# Mutating a nanobody against an archaeal UspA domain-containing protein

The target was a UspA domain-containing protein from Archaea.

Target sequence: MLMITSVLVPVDGSKYSEKALRYAVGLVKSIGAKELIVLHVIDSSLPYFERLKKELEREAEDILNEACNICRSLGVTCKKESRIGIPFIEIMKVAKEMGVDLIVIAQRSRSLKHHPHFIGSTAERVAVYSSVNVLLVKT

Starting nanobody, numbered sequentially rather than by an antibody scheme: QVQLQESGGGLVQPGGSLRLSCAASGDVSSIIFIGWYRQSPGKQRELVATILPNGRTDHVYSVKGRFTISRENAKNAWYLQMNSLKPEDTGVYYCHAITRGLDDSWGQGTQVTVSS

Co-folded model of the target and the binder:
């Protein structure tokens, strides 16, 4: 029997990542996984990153707090992680660092809300390059 | 392991151009990400431009819109074309690779000096 004990959910504050989070919570409860980790990556490649770093850090905290409020309301305790870097790289680094068994990620990001049949670049790259299994949540 | 060697830096007048090169050796097939970073005097190292080594260019990042990153597959080399250079562009430029094993590899850097 496969043992999935630690699950990582990247979140960006969008309804898409919220859907992925809710799916991951349901999965964790169903299979008795021990750990759910919520990760937000502040994208350091954005042109305005240096000017708005503190505002982006505050936004990250708010996104993570809201994500954990959702988990708590559904009966699951989460661990919050925040990183600064290239999103798909940092997702994979956190998954390796924390010994994650499964990455649960939304098909779309908030930048793709008008394109329901496309896959976001972060989700695509995580799926292609991750050594950890990836569950893509259709959105 | 992957080893990176930058070249192409130098002294240039404002408005000039330079082309930086990053040559990779070792386990080059394991590279999943290439980025150019710079460190200006008194500042932290910052990301300048990125490209995926597999030929995907979806994330070409230009800090100032004057730089263009490109790749030459036959030579396992990546380039940063820098046009309309300003004194603010002065600094040490580093090539950075991430491997499939998530190891970081950095070159030793190449100095770019833009002075009037």
């Amino acid at each position: 029997m496969l043992m999935i004990t630690s699950v990582l959910v990247p979140v960006d504050g969008s309804k898409y990542s919220e859907k992925a989070l809710r799916y991951a919570v349901g999965l964790v409860k169903s299979i008795g996984a021990k750990e759910l980790i919520v990760l937000h990556v502040i994208d350091s490649s954005l042109p305005y990153f240096e000017r708005l770093k503190k505002e982006l850090e505050r936004e990250a905290e708010d996104i993570l707090n809201e994500a954990c409020n959702i988990c708590r309301s559904l009966g699951v305790t989460c661990k919050k992680e925040s990183r600064i870097g290239i999103p798909f790289i940092e997702i994979m680094k956190v998954a390796k660092e924390m010994g994650v068994d499964l990455i649960v990620i939304a098909q779309r990001s908030r930048s793709l809300k008008h394109h329901p049949h496309f896959i976001g670049s972060t989700a695509e790259r995580v799926a292609v390059y991750s050594s950890v299994n990836v569950l893509l949540v259709k959105t | 392991q992957v080893q990176l060697q930058e070249s192409g830096g130098g002294l240039v007048q404002p408005g000039g151009s330079l082309r930086l090169s990053c040559a990779a050796s070792g386990d080059v097939s394991s590279i999943i990400f290439i980025g150019w970073y710079r460190q200006s005097p008194g500042k932290q190292r910052e990301l300048v431009a990125t490209i995926l080594p597999n030929g995907r260019t979806d994330h070409v990042y230009s800090v100032k819109g004057r730089f263009t990153i490109s790749r030459e597959n036959a030579k396992n080399a990546w380039y940063l074309q820098m046009n309309s250079l300003k004194p603010e562009d002065t600094g040490v430029y580093y090539c950075h690779a991430i491997t499939r094993g998530l190891d970081d590899s950095w070159g030793q850097g190449t100095q770019v000096t833009v002075s009037s």

All structures and outcomes here came from comparing computer predictions, and none was measured.

## 1. Phe33Gln and Gly101Asp

After Phe33Gln and Gly101Asp, the binder was predicted to hold the target far more loosely than the starting design did. Phe33 in CDR1 had rested on a hydrophobic patch formed by the target's Ile86, Phe88 and Ile89, while Gly101 in CDR3 had made a backbone hydrogen bond to target Lys96. The mutant could not be placed reliably on the target, and the loss could not be assigned to either mutation alone.

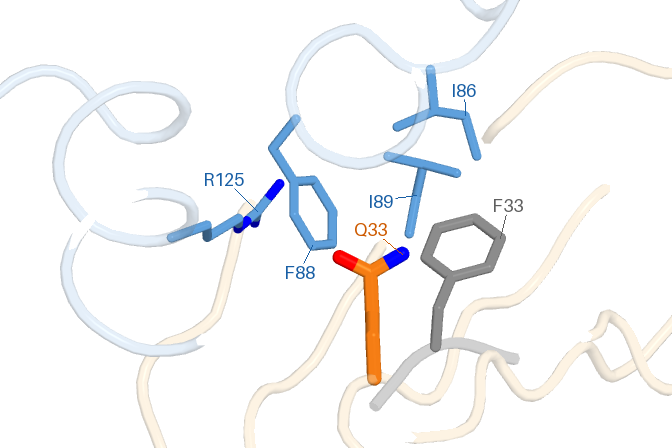
Phe33Gln beside target Ile86, Phe88, Ile89 and Arg125, with the old side chain gray, the new one orange and target residues blue. Throughout, dashed lines are the polar contacts of just the one model drawn; the text follows the consensus of the predictions, so the two can differ.

## 2. Leu52Ile and Pro53Asp

With Leu52Ile and Pro53Asp in CDR2, the binder's predicted hold on the target tightened. Ile52 lay against the target's Phe88 and Arg125, just as leucine had. Pro53 had made no lasting contact, whereas Asp53 grazed target Tyr129. Elsewhere, the binder's Tyr61 lost touch with target Leu46.

These small differences did not reveal which mutation helped. Both were carried forward in what became the best design so far.

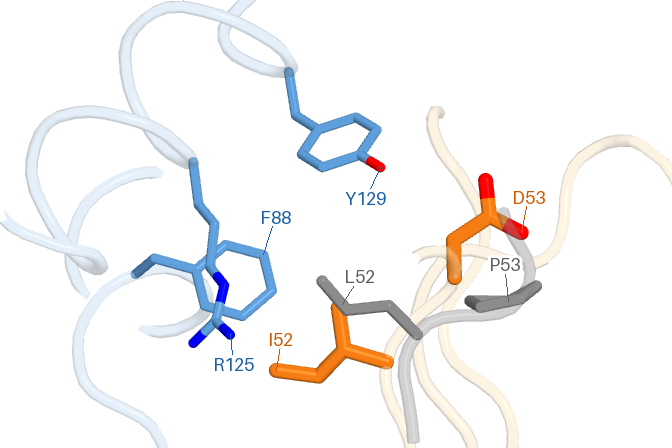
Leu52Ile and Pro53Asp with target Phe88, Arg125 and Tyr129.

## 3. Phe33Gln

Phe33Gln alone made predicted binding far weaker than in the best design so far. The phenylalanine had covered target Ile86 and Ile89, but the glutamine met target Phe88 instead, and the nanobody shifted. CDR2 gained contacts with the target's Tyr129 and Glu124, while binder Ile52 left target Phe88 and binder Asp104 lost its salt bridge to target Lys93. In this background, a polar amide apparently could not keep the binder seated on the hydrophobic patch as the ring had.

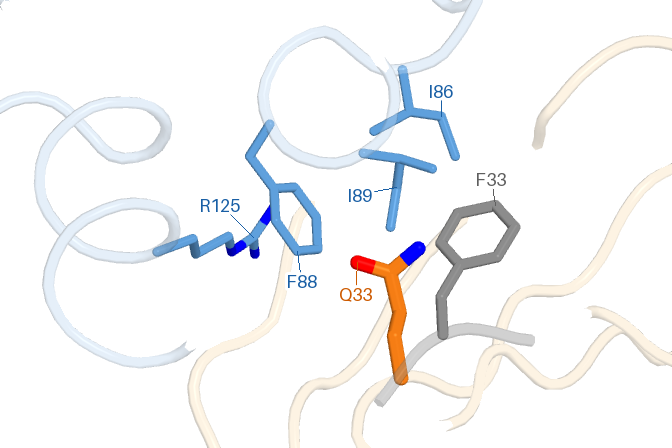
Phe33Gln with target Ile86, Phe88, Ile89 and Arg125.

## 4. Ile32Val and Ile52Phe

When Ile32Val and Ile52Phe were engineered into the best design so far, the target was predicted to find it a far looser partner. Binder Ile32 had leaned on target Tyr129, and binder Ile52 on target Phe88 and Arg125. No dependable complex emerged for the mutant. Valine may have been too short, or phenylalanine too bulky, but the pair did not separate these possibilities.

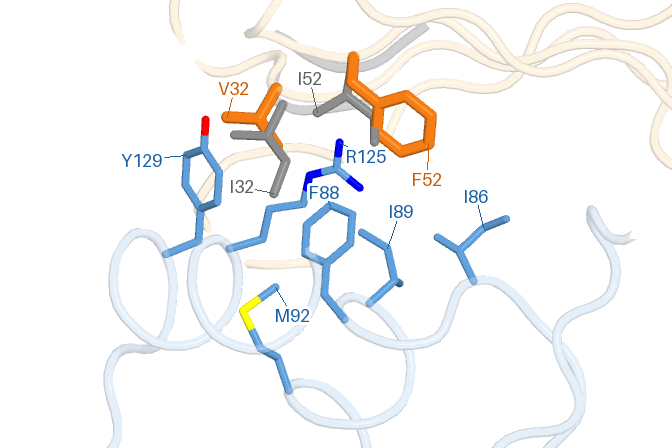
Ile32Val and Ile52Phe laid onto the earlier design's pose, with target residues including Phe88, Met92, Arg125 and Tyr129.

## 5. Arg56His and Ile98Leu

The predicted consequence of Arg56His and Ile98Leu was strengthened binding. In the best design so far, Arg56 in CDR2 had lacked a steady partner, and its replacement lightly touched target Arg125. Leu98 in CDR3 kept isoleucine's contact with target Ile89. New packing appeared elsewhere, between binder Phe33 and target Phe88, binder Leu47 and target Ile86, and binder Asp53 and target Tyr129.

A mostly neutral histidine may have suited the neighborhood of a target arginine, or leucine's different branching may have let nearby residues settle. Neither was isolated, and both were carried forward.

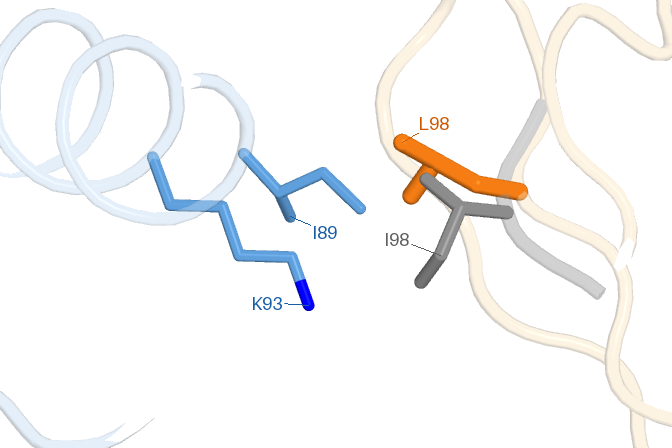
Ile98Leu with target Ile89 and Lys93.

## 6. Asn54Arg and Gly101Asp

After Asn54Arg and Gly101Asp, the modelled binder held on far more loosely than the best design so far. Asn54 in CDR2 had only brushed target Tyr129, whereas Arg54 formed a salt bridge with target Glu124. Binder Asp101 retained glycine's backbone hydrogen bond to target Lys96.

The contacts therefore did not explain the loss. CDR3 might have needed glycine's backbone freedom, but the safer lesson was that a new salt bridge did not guarantee a better design.

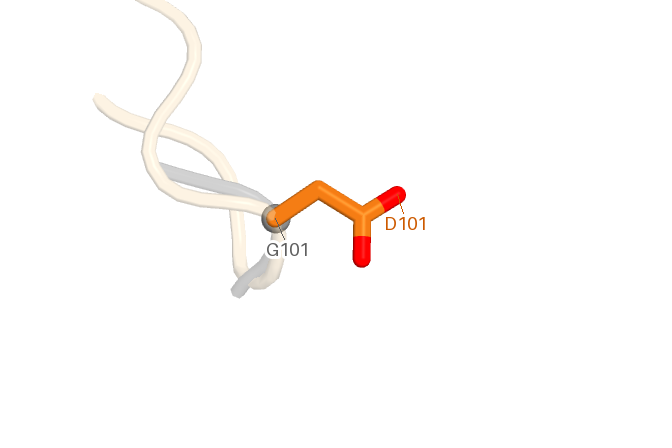
Gly101Asp, with no target residue close enough to be drawn.

## 7. Asp53Pro and Asp104Ser

With Asp53Pro and Asp104Ser, the predicted hold loosened greatly relative to the best design so far. Binder Asp53 had both packed against target Tyr129 and hydrogen-bonded to it, and Asp104 in CDR3 had paired with target Lys93. Proline's side chain cannot hydrogen-bond and serine carries no charge, so either mutation could have mattered. The mutant's placement was too uncertain to interpret.

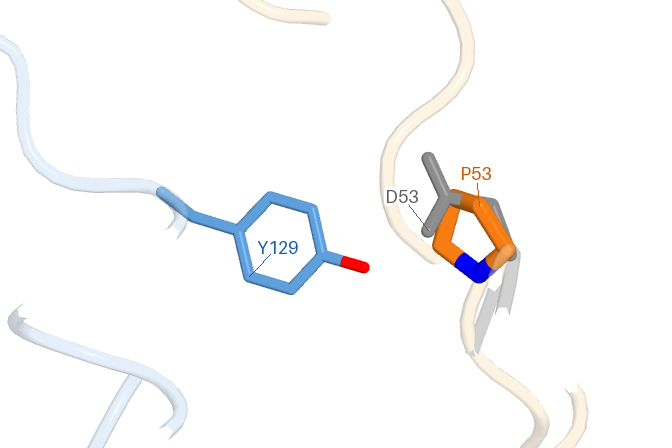
Asp53Pro with target Tyr129.

## 8. Asp104Ser

Asp104Ser by itself made computed binding far weaker than in the best design so far. The salt bridge to target Lys93 disappeared, and the serine found no regular partner. As this was the only mutation, it suggested that the charge pair was an important anchor for CDR3, one that a short, neutral hydroxyl side chain could not replace.

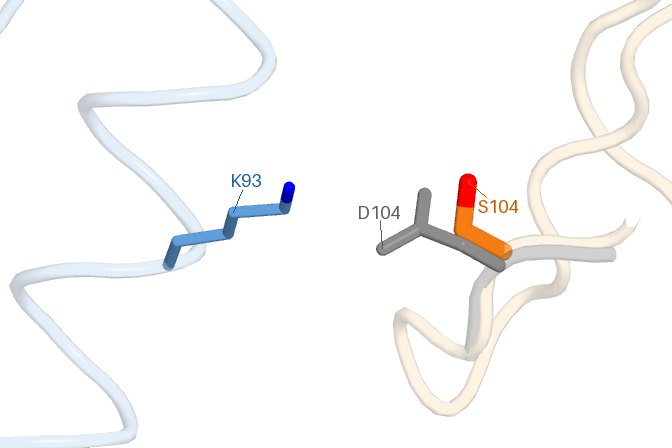
Asp104Ser with target Lys93.

## 9. Asp53Pro and Gly101Ser

Once Asp53Pro and Gly101Ser were built in, the binder was expected to be a looser partner than the best design so far. Pro53 still lay against target Tyr129 but lacked aspartate's hydrogen bond, while Ser101 preserved the backbone hydrogen bond to target Lys96. The missing bond to the tyrosine was a plausible cause, although a cost of replacing the flexible glycine could not be excluded.

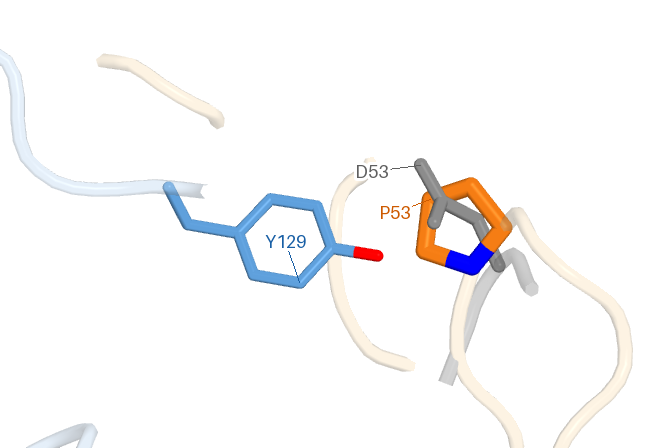
Asp53Pro beside target Tyr129.

## 10. Phe33Leu

The modelled consequence of Phe33Leu was greatly weakened binding compared with the best design so far. Phenylalanine had spanned the target's Ile86, Phe88 and Ile89, whereas leucine reached only Ile89. Hydrophobic character alone thus seemed insufficient here, probably because the smaller, branched side chain covered less of the patch than a broad, flat ring.

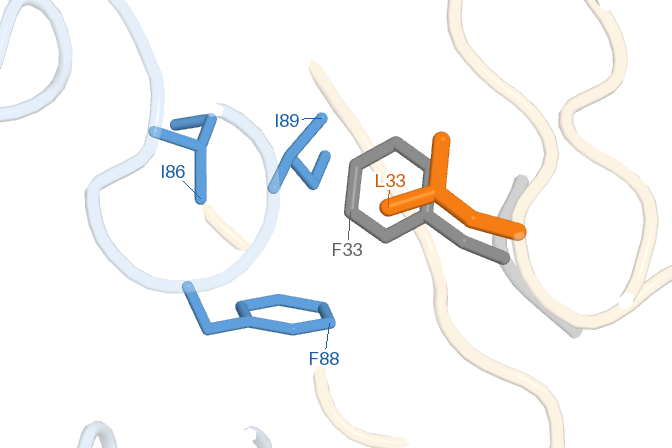
Phe33Leu with target Ile86, Phe88 and Ile89.

## 11. Ile32Val

After Ile32Val, the binder was predicted to grip the target far more loosely than the best design so far did. Isoleucine had sat against target Tyr129, and with valine no trustworthy binding arrangement was found. Both side chains are hydrophobic and beta-branched, and they differ by a single carbon, so the extra reach toward the tyrosine probably mattered. This mutation might also have been enough to account for mutant 4.

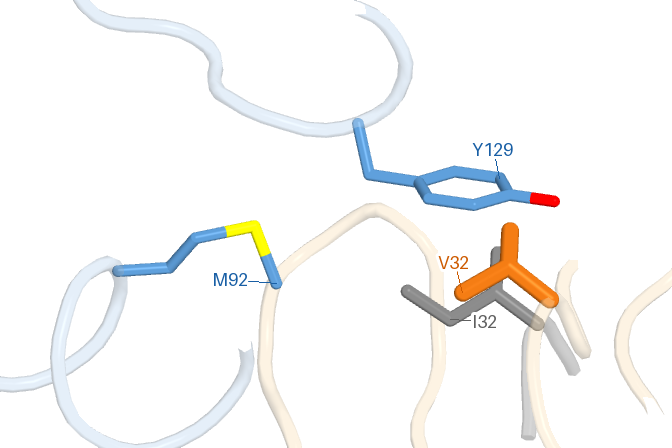
Ile32Val with target Met92 and Tyr129.

## 12. Asn54Ser and Leu102Lys

With Asn54Ser and Leu102Lys, the computed hold became far looser than that of the best design so far. Binder Asn54 had only skimmed target Tyr129, but Leu102 in CDR3 had nestled against Met92, Lys93 and Lys96 on a target helix. The mutant had no well-defined position on the target.

Leucine can pack against methionine and the hydrocarbon stems of lysines, whereas another lysine would bring positive charge to an already positive surface. That made Leu102Lys the likelier cause, though it was not tested alone.

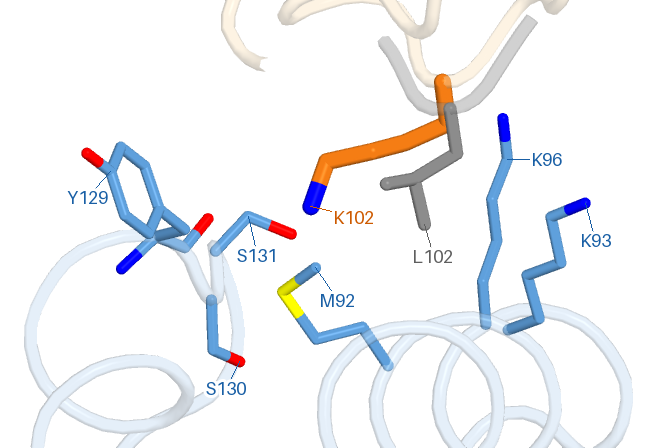
Leu102Lys laid onto the earlier design's pose, with target residues including Met92, Lys93, Lys96 and Tyr129.

## 13. Leu98Gly

Leu98Gly made predicted binding much weaker than in the best design so far. Leucine's contact with target Ile89 vanished, and the nanobody moved. Binder Phe33 slid off target Ile86 and Phe88 and picked up target Met92, while binder Leu47 left target Ser45.

A new hydrogen bond from binder Tyr37 to target Lys93, and packing of binder Thr50 against target Ile89, did not compensate. A hydrophobic side chain at position 98 apparently helped keep the rest of the interface aligned.

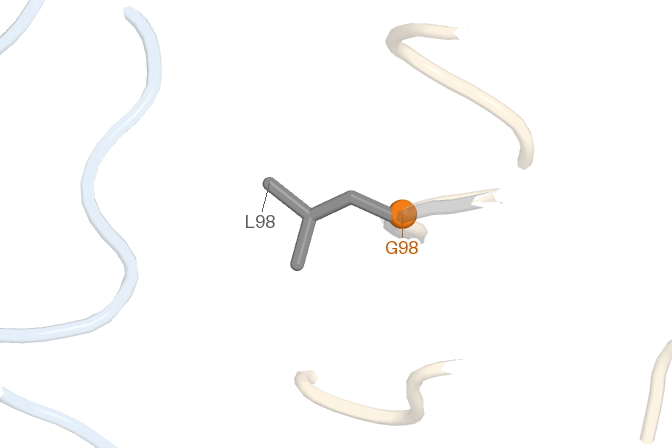
Leu98Gly with the old binder laid onto the new pose and no target residue close enough to be drawn.

## 14. Phe33Leu and Thr50Ser

When Phe33Leu and Thr50Ser were introduced, the target was predicted to find the binder a looser partner than the best design so far. Leu33 reached target Phe88 and Ile89 but missed Ile86. Ser50 in CDR2 gave up threonine's faint contact with that same isoleucine, and binder Leu47 lost target Ser45.

The drop was smaller than with Phe33Leu alone. Serine may have given the leucine room to reach more of the patch, though still less than phenylalanine had covered.

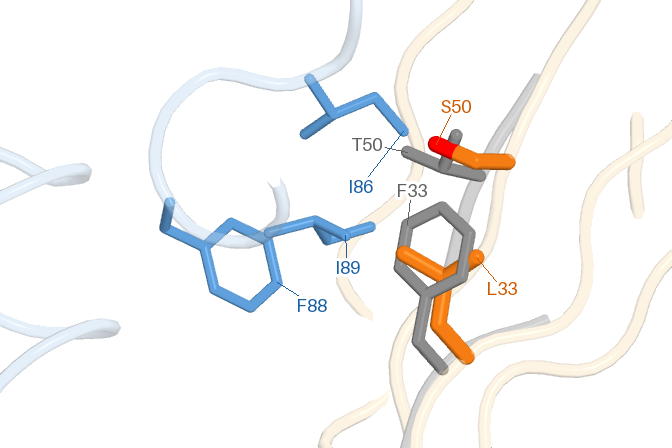
Phe33Leu and Thr50Ser with target Ile86, Phe88 and Ile89.

## 15. Ile52Leu

The computed consequence of Ile52Leu was stronger binding than in the best design so far. Leucine kept isoleucine's contacts with target Phe88 and Arg125 and also reached target Tyr129, perhaps because it branches farther from the backbone. The mutation was carried forward.

Since this restored the starting residue, it hinted that the gain in mutant 2 had come from Pro53Asp, although the surrounding sequence had changed in between.

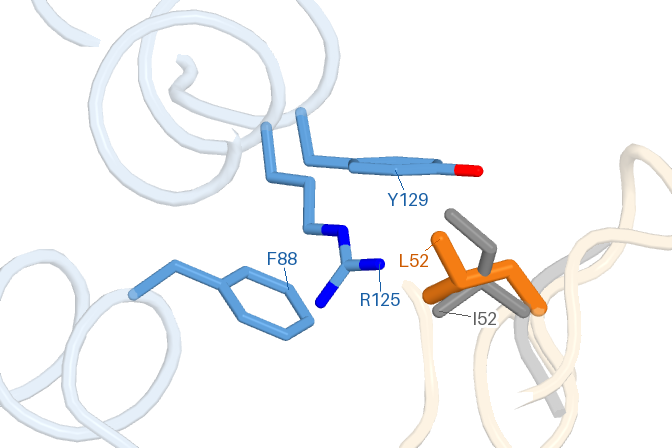
Ile52Leu with target Phe88, Arg125 and Tyr129.

## 16. Phe33Ile and Asp53His

After Phe33Ile and Asp53His, the binder was expected to hold on far more loosely than the best design so far. The mutations removed both the ring lying across target Ile86, Phe88 and Ile89 and the aspartate that hydrogen-bonded to target Tyr129. Either loss might have hurt, but the complex was too uncertain to show what the new side chains did.

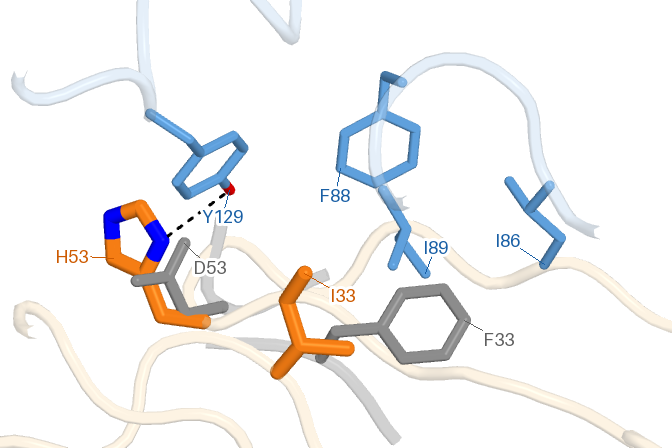
Phe33Ile and Asp53His with target Ile86, Phe88, Ile89 and Tyr129.

## 17. Phe33Gln and Leu98Ile

With Phe33Gln and Leu98Ile, the predicted hold was about unchanged, and the best design so far was retained. Gln33 made only glancing contact with target Ile86, Phe88 and Ile89, where phenylalanine had packed. Ile98 met target Ile89 as leucine had.

The contacts did not explain why glutamine was tolerated here after faring so poorly in mutant 3. That binder had also carried Gln33 and Ile98, but with Ile52 and Arg56 in place of Leu52 and His56, so the demands on position 33 seemed to depend on CDR2.

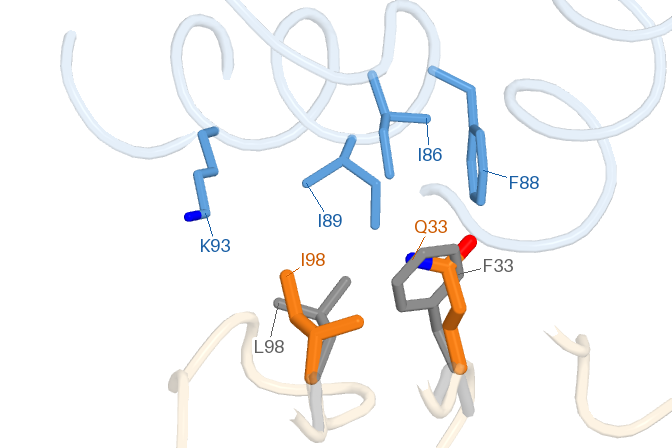
Phe33Gln and Leu98Ile with target Ile86, Phe88, Ile89 and Lys93.

## 18. Leu98Pro and Asp104Val

Leu98Pro and Asp104Val made modelled binding far weaker than in the best design so far. Leucine had rested on target Ile89 and aspartate had bridged to target Lys93, and the mutant gave no credible binding geometry. Losing the charge had already been costly in mutant 8, and proline may also have distorted the base of CDR3, but their shares could not be separated.

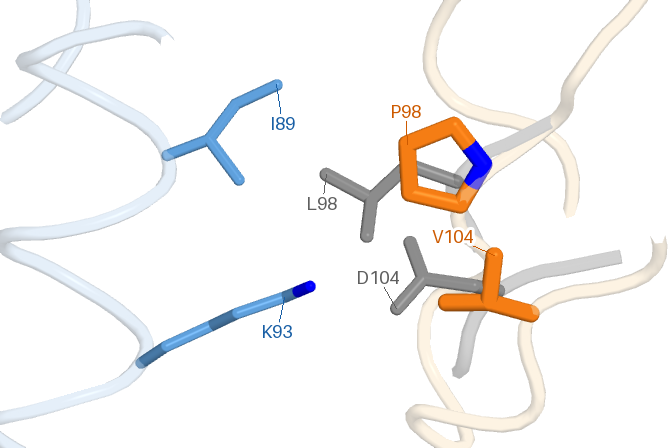
Leu98Pro and Asp104Val laid onto the earlier design's pose, with target Ile89 and Lys93.

## The final design and what the predictions favored

The best design overall was mutant 15, which differed from the start by Pro53Asp, Arg56His and Ile98Leu. It was predicted to bind far better than the starting nanobody, with a confidently modelled interface.

Final sequence: QVQLQESGGGLVQPGGSLRLSCAASGDVSSIIFIGWYRQSPGKQRELVATILDNGHTDHVYSVKGRFTISRENAKNAWYLQMNSLKPEDTGVYYCHALTRGLDDSWGQGTQVTVSS

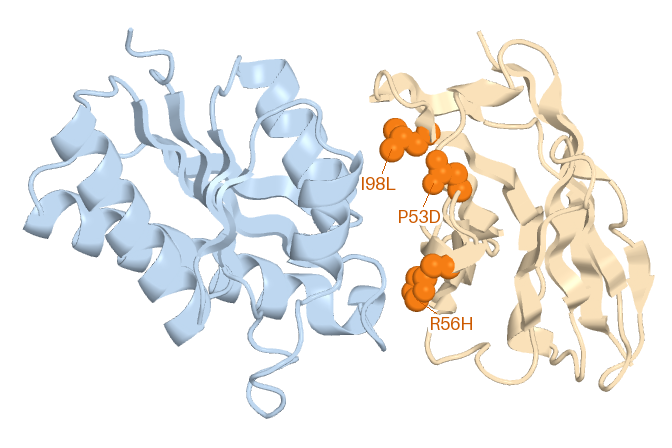
The whole final complex, with the target pale blue, the binder pale orange and the side chains that differ from the start as orange spheres.

The predictions favored hydrophobic cover for the target's Ile86, Phe88 and Ile89, supplied by the binder's Phe33, Leu52, Leu98 and framework Leu47. Phenylalanine was the most dependable residue at position 33, with glutamine keeping pace in only one combination. Target Tyr129 was best served by isoleucine at binder position 32, leucine at 52 and a hydrogen-bonding aspartate at 53.

Around that core, the favored design met the target's positive charges with acidic or polar partners. Binder Asp104 paired with target Lys93, binder Asp58 and His56 engaged target Arg125, and the backbone of binder Gly101 bonded to target Lys96. Binder Leu102 added uncharged packing against target Met92 and the adjoining lysines.

The predictions argued most directly against shortening the binder's Ile32, replacing Phe33 with leucine, removing the side chain at 98 or neutralizing Asp104. On the weaker evidence of paired mutations, they also disfavored an aromatic ring at 52, a replacement for Gly101 and a positive charge at 102.